A surface that mixes charged side chains, exposed backbone and small hydrophobic patches poses a double problem: a binder must cover the nonpolar parts while replacing the water it strips from the polar ones. Here that surface belongs to a Rubrobacter protein of the uracil DNA glycosylase superfamily, and the binder is a helical miniprotein of 86 residues. All structures and outcomes are computed, and none has been tested experimentally.

Target sequence: MARRSPARSPEADYRARADRELVGISAAVLASGNPPPSGDPLLGIFVLLGQPVGPRPLEALSLSLHAVGIPDAYVTFTATDQLSRELRLIEPHLLLAVGPDAAREIDDLQHPLRLKDFRDAAPGSPFAWKRNTTGLLLPPLHPALDDDTEKRRFWNAFKTLKSLL

Starting binder: MKREERLKLIEKLAEEFLKNPKEFIKKLKSAAEKIKDGKKRKKLERYIEFLELIYEKIENPLSDRRYRDALEELAEVIELIEKLFK

Here is the predicted structure of the unmutated complex.
Amino acid sequence: MARRSPARSPEADYRARADRELVGISAAVLASGNPPPSGDPLLGIFVLLGQPVGPRPLEALSLSLHAVGIPDAYVTFTATDQLSRELRLIEPHLLLAVGPDAAREIDDLQHPLRLKDFRDAAPGSPFAWKRNTTGLLLPPLHPALDDDTEKRRFWNAFKTLKSLL
Amino acid sequence: MKREERLKLIEKLAEEFLKNPKEFIKKLKSAAEKIKDGKKRKKLERYIEFLELIYEKIENPLSDRRYRDALEELAEVIELIEKLFK
């Protein structure tokens, strides 16, 4: 059977279905004490940000994403109990774990199709997490806000995203 | 079994799934209930759950990319299932 465009439903229907699911997810994330998730759920770029979360880390992440050309990546947080639900909705081709707690939560899912755990990946070196999902482990963002060495480590790892486009 | 023969088997099973996914899943669920090894049965039950999610993506894709990826994931899950019965 020949491939075809997304289901015959209009593009607006795809967007509406994703937005409806995000209402429930956003409410649960807020209940966990985090800001709501942000970004385009249809873009396929997923960022899991480790604690602590606040305006400074979020702004720094936003600026970094913009600098490498992905300003609308889906950004969410550890310790919300929503990760499985979010991964099913986003279906990412690019999955970023910011910090060791984020990596641990993804690995704890024990996804049946995973090829490699984040714990076995070198920070800043993209790897095949699943056949169709590239993973990237990034250093924790919070230390990078106030320490030039950590800021350099974060940016060096982060800019490898440019080669992935 | 030769790698080429395994790939052809997986492709055939994926085609059978796509022809009648509800019946394919029903047979797998029946087979899972008959497995006495609890560890093996839990693995099969997890794979069936993912197979159902993959079929939802094939039936209701949000993009051409997600449709193509779901077809590839179908082959991967079927291979995992086939390996449980070897």

The binder initially lays helix 3 against the target's Arg88, Glu91 and Gln110 to Pro112. The following loop reaches the target's Tyr14 and Arg17, and helix 4 meets its Ile90, Glu91, Leu113 and Lys130 to Asn132. Each trial mutates the reference, meaning the best design so far.

Trial 1 changes serine 63 to methionine and valine 77 to isoleucine, and predicted affinity is far lower. In the reference, loop residue Ser63 has no stable contact, while Val77 in helix 4 rests on the target's Leu113. The variant cannot be placed reliably on the target. Both mutations add bulk, but their effects cannot be separated.

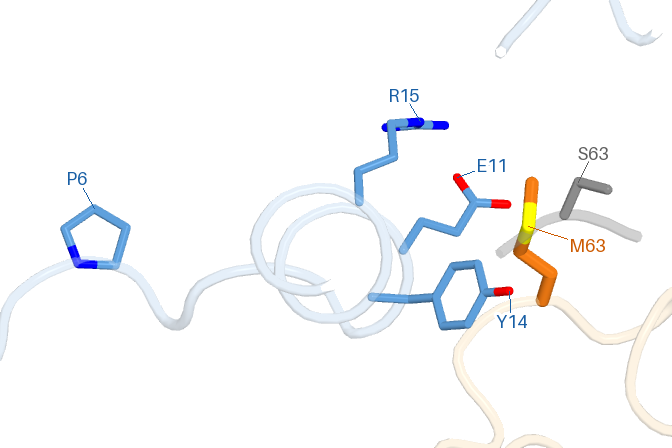
Serine 63 to methionine near the target's Glu11 and Tyr14, with the old side chain gray, the new one orange and target residues blue. The close-ups each come from a single predicted structure, whose polar contacts are dashed; the text counts only contacts that most of the models share.

Bearing phenylalanine 50 to isoleucine and glutamate 73 to tyrosine, the binder in trial 2 is predicted to bind much less strongly. Phe50 in helix 3 covers the target's His111 and Pro112, and Glu73 in helix 4 touches its Leu113 and pairs with its Lys130. No dependable complex emerges. Losing the flat ring, the negative charge or both may be responsible.

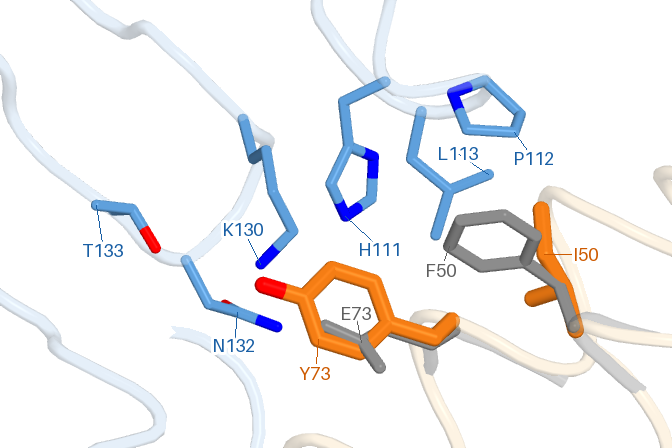
Phenylalanine 50 to isoleucine and glutamate 73 to tyrosine, overlaid on the earlier pose beside the target's His111, Pro112, Leu113 and Lys130.

Trial 3 tests phenylalanine 50 to tyrosine, and the computed verdict is beneficial. The ring keeps its contacts with the target's His111 and Pro112, extends to Leu113 and gains a hydrogen bond to His111. The binder's Lys57 also forms a salt bridge with the target's Glu91. A ring with a polar tip appears to suit this partly polar patch, and the variant becomes the reference.

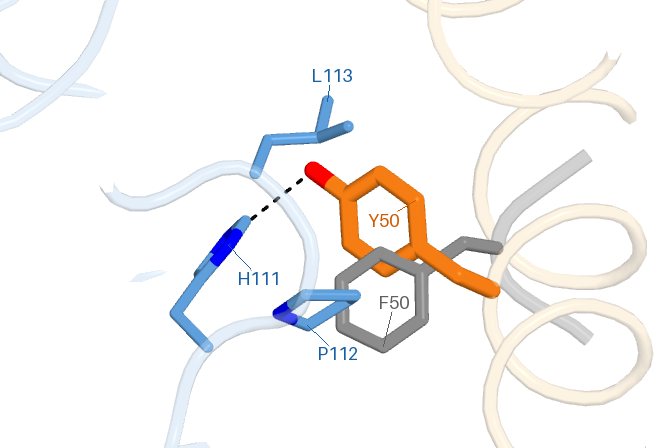
Phenylalanine 50 to tyrosine beside the target's His111, Pro112 and Leu113.

In trial 4, leucine 62 to tyrosine with glutamate 73 to threonine may render the binder far less potent, by prediction. Loop residue Leu62 lies against the target's Arg17, and the variant has no well-defined binding position. As in trial 2, the acid that pairs with the target's Lys130 is gone, although the larger ring in the loop could equally be at fault.

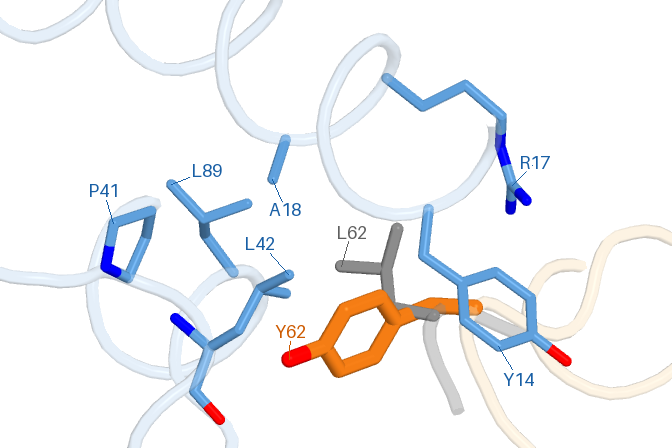
Leucine 62 to tyrosine, overlaid on the earlier pose near the target's Tyr14, Arg17 and Leu42.

Trial 5 combines proline 61 to glycine with leucine 62 to isoleucine, and the modelled variant seems to bind much less strongly. In the reference, the backbone of Pro61 accepts a hydrogen bond from the target's Arg17, which Leu62 also touches. The variant's placement is uncertain. Glycine adds flexibility and isoleucine branches close to the backbone, so either could disturb the loop.

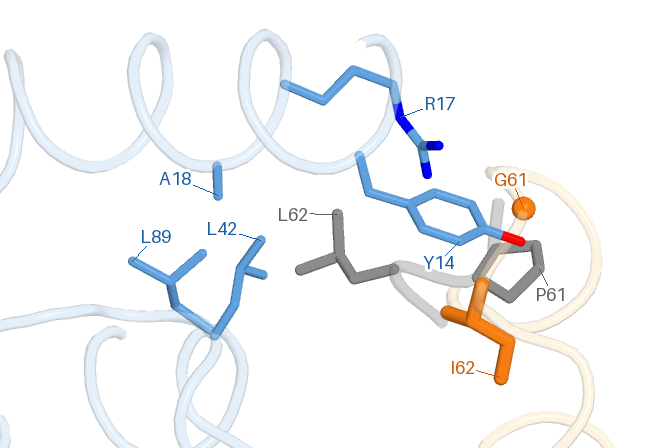
Proline 61 to glycine and leucine 62 to isoleucine, overlaid on the earlier pose near the target's Tyr14 and Arg17.

For trial 6, the modelled complex suggests that tyrosine 50 to leucine with arginine 66 to lysine loosens binding. Leu50 retains only the target's Pro112, giving up His111 and Leu113. Arg66 in helix 4 donates hydrogen bonds to the target backbone at Pro41, Leu89 and Ile90, whereas lysine, lacking the broad guanidinium group, misses Pro41. Either loss could contribute.

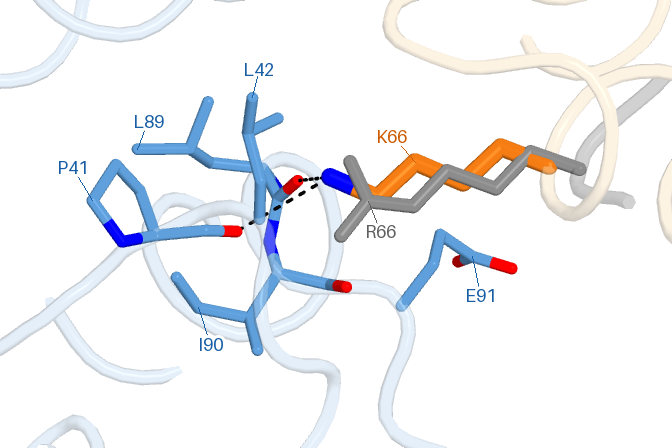
Arginine 66 to lysine beside the target's Pro41, Leu89, Ile90 and Glu91.

Trial 7 changes leucine 53 to histidine and aspartate 69 to glutamate, and predicted affinity is higher. His53 in helix 3 lies against the target's Arg88, as leucine does. Glu69 in helix 4 still touches the target's Asn132 but lacks aspartate's hydrogen bond to it. The hydrogen bonds from the binder's Arg46 and Tyr50 to the target's Gln110 and His111 also disappear, so the contacts do not explain the gain. Both mutations enter the reference.

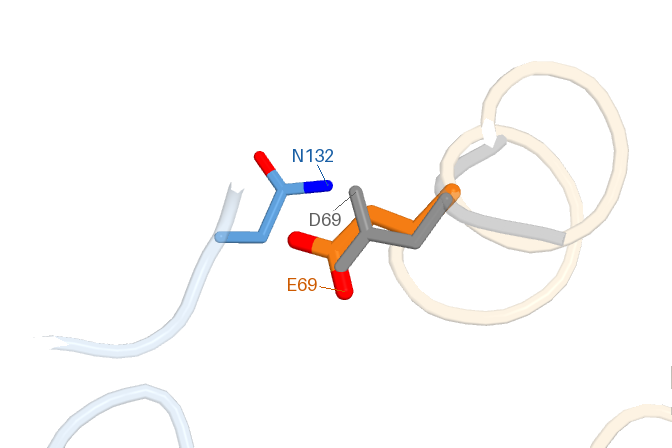
Aspartate 69 to glutamate beside the target's Asn132.

With proline 61 to alanine in trial 8, the binder is expected to bind much less strongly. Ala61 loses proline's backbone hydrogen bond to the target's Arg17 and finds no lasting contact. The binder shifts, with its Leu62 moving from the target's Arg17 to Tyr14 and its Ser63 leaving Tyr14. Alanine has the same backbone carbonyl, so proline probably matters by holding the loop in shape.

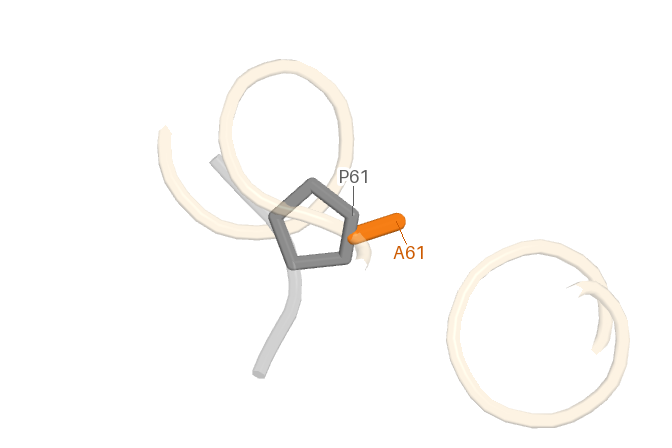
Proline 61 to alanine, with the old binder overlaid on the new pose and no target residue near enough to draw.

Trial 9 pairs histidine 53 to valine with arginine 66 to lysine, and the computed effect is inconsequential. Val53 still touches the target's Arg88. Lys66 keeps the hydrogen bond to the target backbone at Ile90 but loses those at Pro41 and Leu89, while the binder's Arg46 gains bonds to the target backbone at Leu109 and Gln110. Lysine's tolerance here points to Leu50 as the likelier cause in trial 6, though compensation is possible. The reference is unchanged.

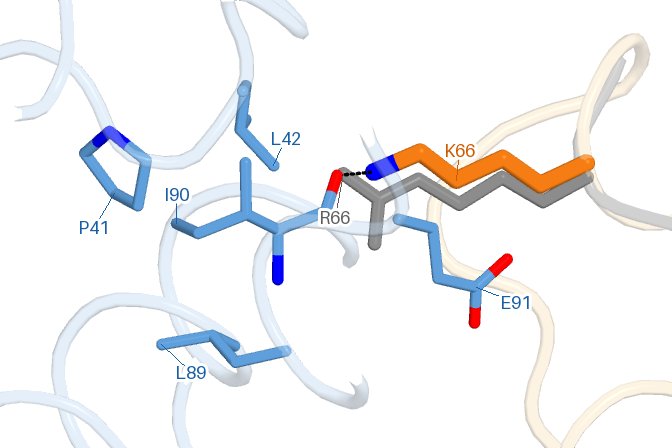
Arginine 66 to lysine near the target's Pro41, Leu89, Ile90 and Glu91.

In trial 10, tyrosine 50 to leucine with leucine 62 to aspartate is predicted to make the binder less potent. Leu50 again reaches only the target's Pro112. Asp62 touches the target's Tyr14 instead of Arg17 and Leu42, and neighboring binder residues lose their hold on Arg17 and Tyr14. Reduced nonpolar coverage at either position is a plausible cause.

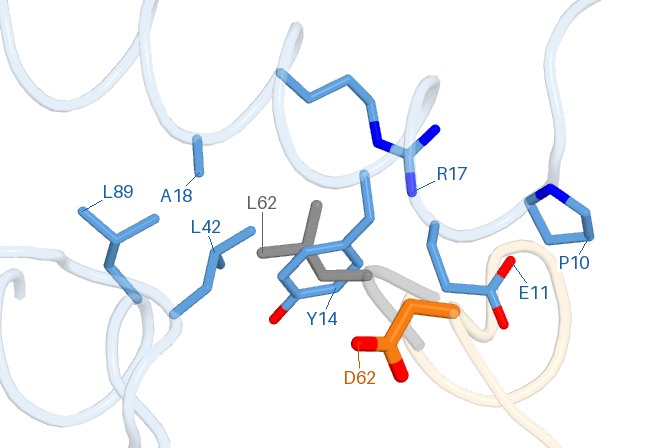
Leucine 62 to aspartate near the target's Tyr14, Arg17 and Leu42.

Trial 11 introduces proline 61 to glutamine and glutamate 72 to tryptophan, and in the model this variant seems to bind far less strongly. Gln61 loses the bond to the target's Arg17 and only grazes its Pro10. Trp72 in helix 4 stays against the target's Arg131 but lacks glutamate's hydrogen bond to Asn132. The binder shifts, as in trial 8, so losing proline may suffice to explain the result.

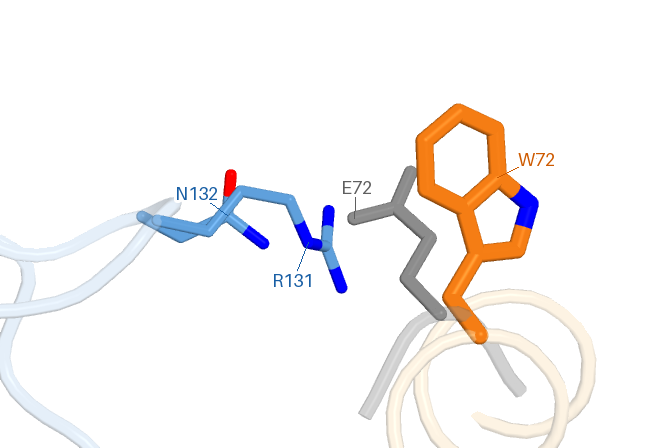
Glutamate 72 to tryptophan beside the target's Arg131 and Asn132.

For trial 12, the modelled complex suggests that tyrosine 50 to tryptophan greatly loosens binding. Trp50 touches the target's His111 and Pro112 but not Leu113, and the binder's Asn60 loses a backbone hydrogen bond to the target's Arg17. These modest changes do not fully explain so large a drop. The double ring may simply fit the patch poorly.

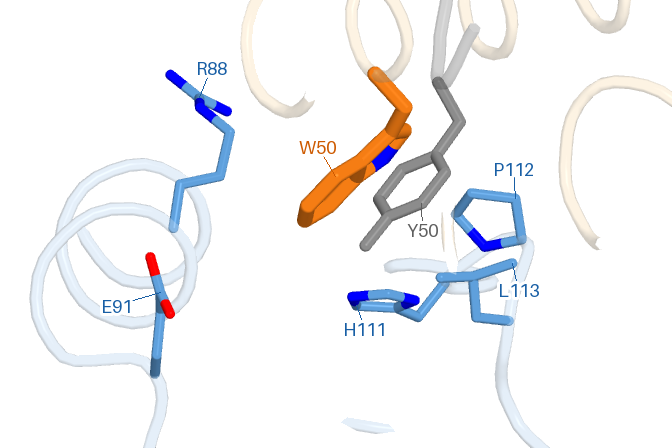
Tyrosine 50 to tryptophan beside the target's His111, Pro112 and Leu113.

Trial 13 changes arginine 46 to lysine and arginine 65 to proline, and predicted affinity is far lower. Arg46 in helix 3 and Arg65 in helix 4 only brush the target's Gln110 and Glu91, respectively, yet the variant yields no credible complex. Proline cannot donate a backbone hydrogen bond and may distort helix 4, but this is not tested alone.

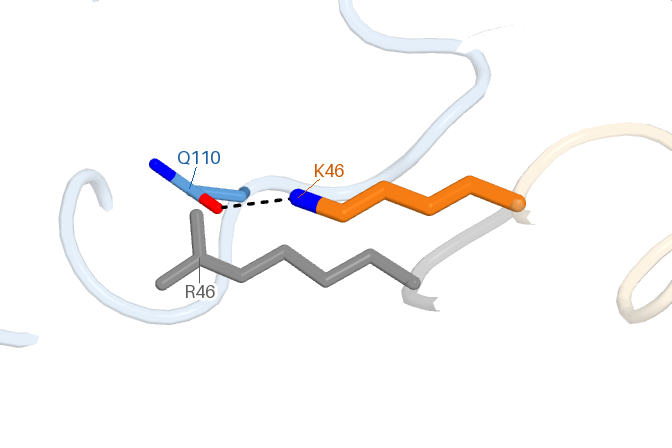
Arginine 46 to lysine near the target's Gln110.

Bearing glutamate 49 to aspartate and lysine 57 to arginine, the binder in trial 14 is predicted to bind more strongly. Both positions lie in helix 3. Asp49 forms a salt bridge with the target's Arg88, which glutamate scarcely reaches. Arg57 keeps lysine's salt bridge to the target's Glu91, adds one to Glu21 and donates a hydrogen bond to the backbone of Arg88, as its forked guanidinium group allows. The binder's Asn60 and Pro61 also settle against the target's Arg17 and Tyr14. Either mutation may account for the gain, and both enter the reference.

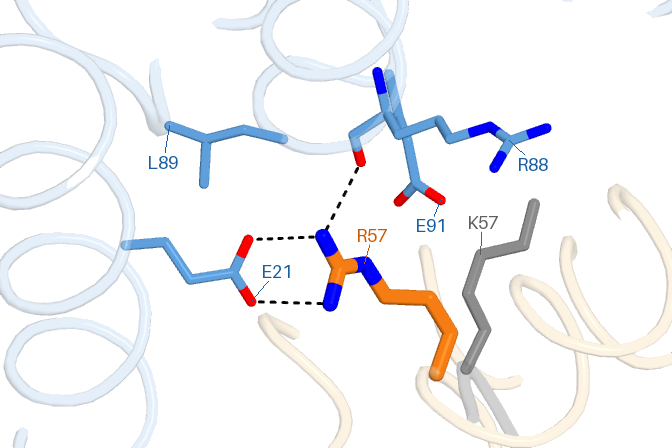
Lysine 57 to arginine among the target's Glu21, Arg88 and Glu91.

Trial 15 tests asparagine 60 to lysine, and the computed verdict is detrimental. Loop residue Asn60 lies against the target's Arg17, whereas Lys60 makes only marginal contact. The binder's Arg57 loses its bonds to the target's Glu21 and Arg88, and its Pro61 leaves the target's Tyr14. Repulsion between lysine and the nearby arginines may unsettle this region, and the reference stands.

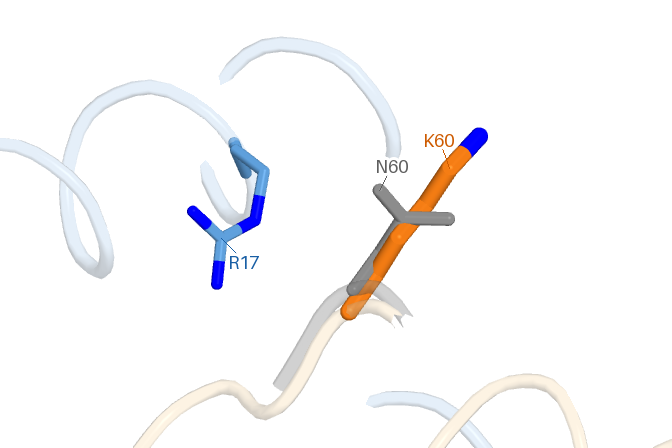
Asparagine 60 to lysine beside the target's Arg17.

The best design overall is the trial 14 variant, which carries Asp49, Tyr50, His53, Arg57 and Glu69. Its interface is modelled with confidence, and it is predicted to bind far more strongly than the starting design.

Final binder: MKREERLKLIEKLAEEFLKNPKEFIKKLKSAAEKIKDGKKRKKLERYIDYLEHIYERIENPLSDRRYREALEELAEVIELIEKLFK

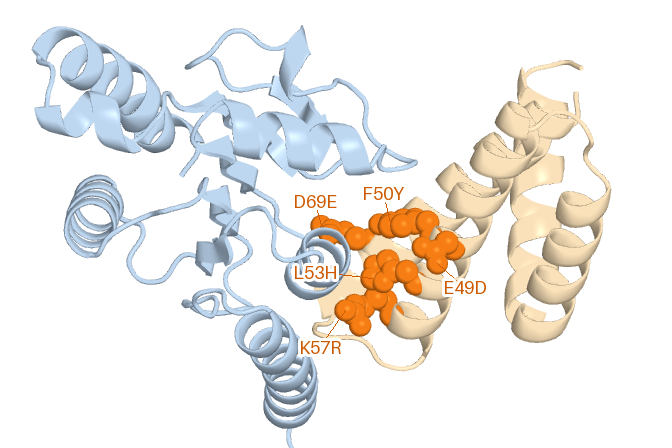
The final complex, with the target pale blue, the binder pale orange and side chains that differ from the start as orange spheres.

The predictions favor tyrosine at binder position 50, spanning the target's His111, Pro112 and Leu113, and proline at 61, presenting the loop to the target's Tyr14 and Arg17. Single mutations support both choices, along with neutral asparagine over lysine at 60. Paired mutations favor aspartate at 49 facing the target's Arg88 and arginine at 57 bridging its Glu21 and Glu91. With less certainty, the predictions support keeping leucine at 62 and an acid at 73 opposite the target's Lys130. Position 66 needs, it appears, a hydrogen bond donor for the target backbone around Ile90, and both it and position 53 allow some variation. The changes to avoid are tryptophan and probably aliphatic residues at 50, replacement of Pro61, a positive charge at 60 and, tentatively, proline at 65 in helix 4.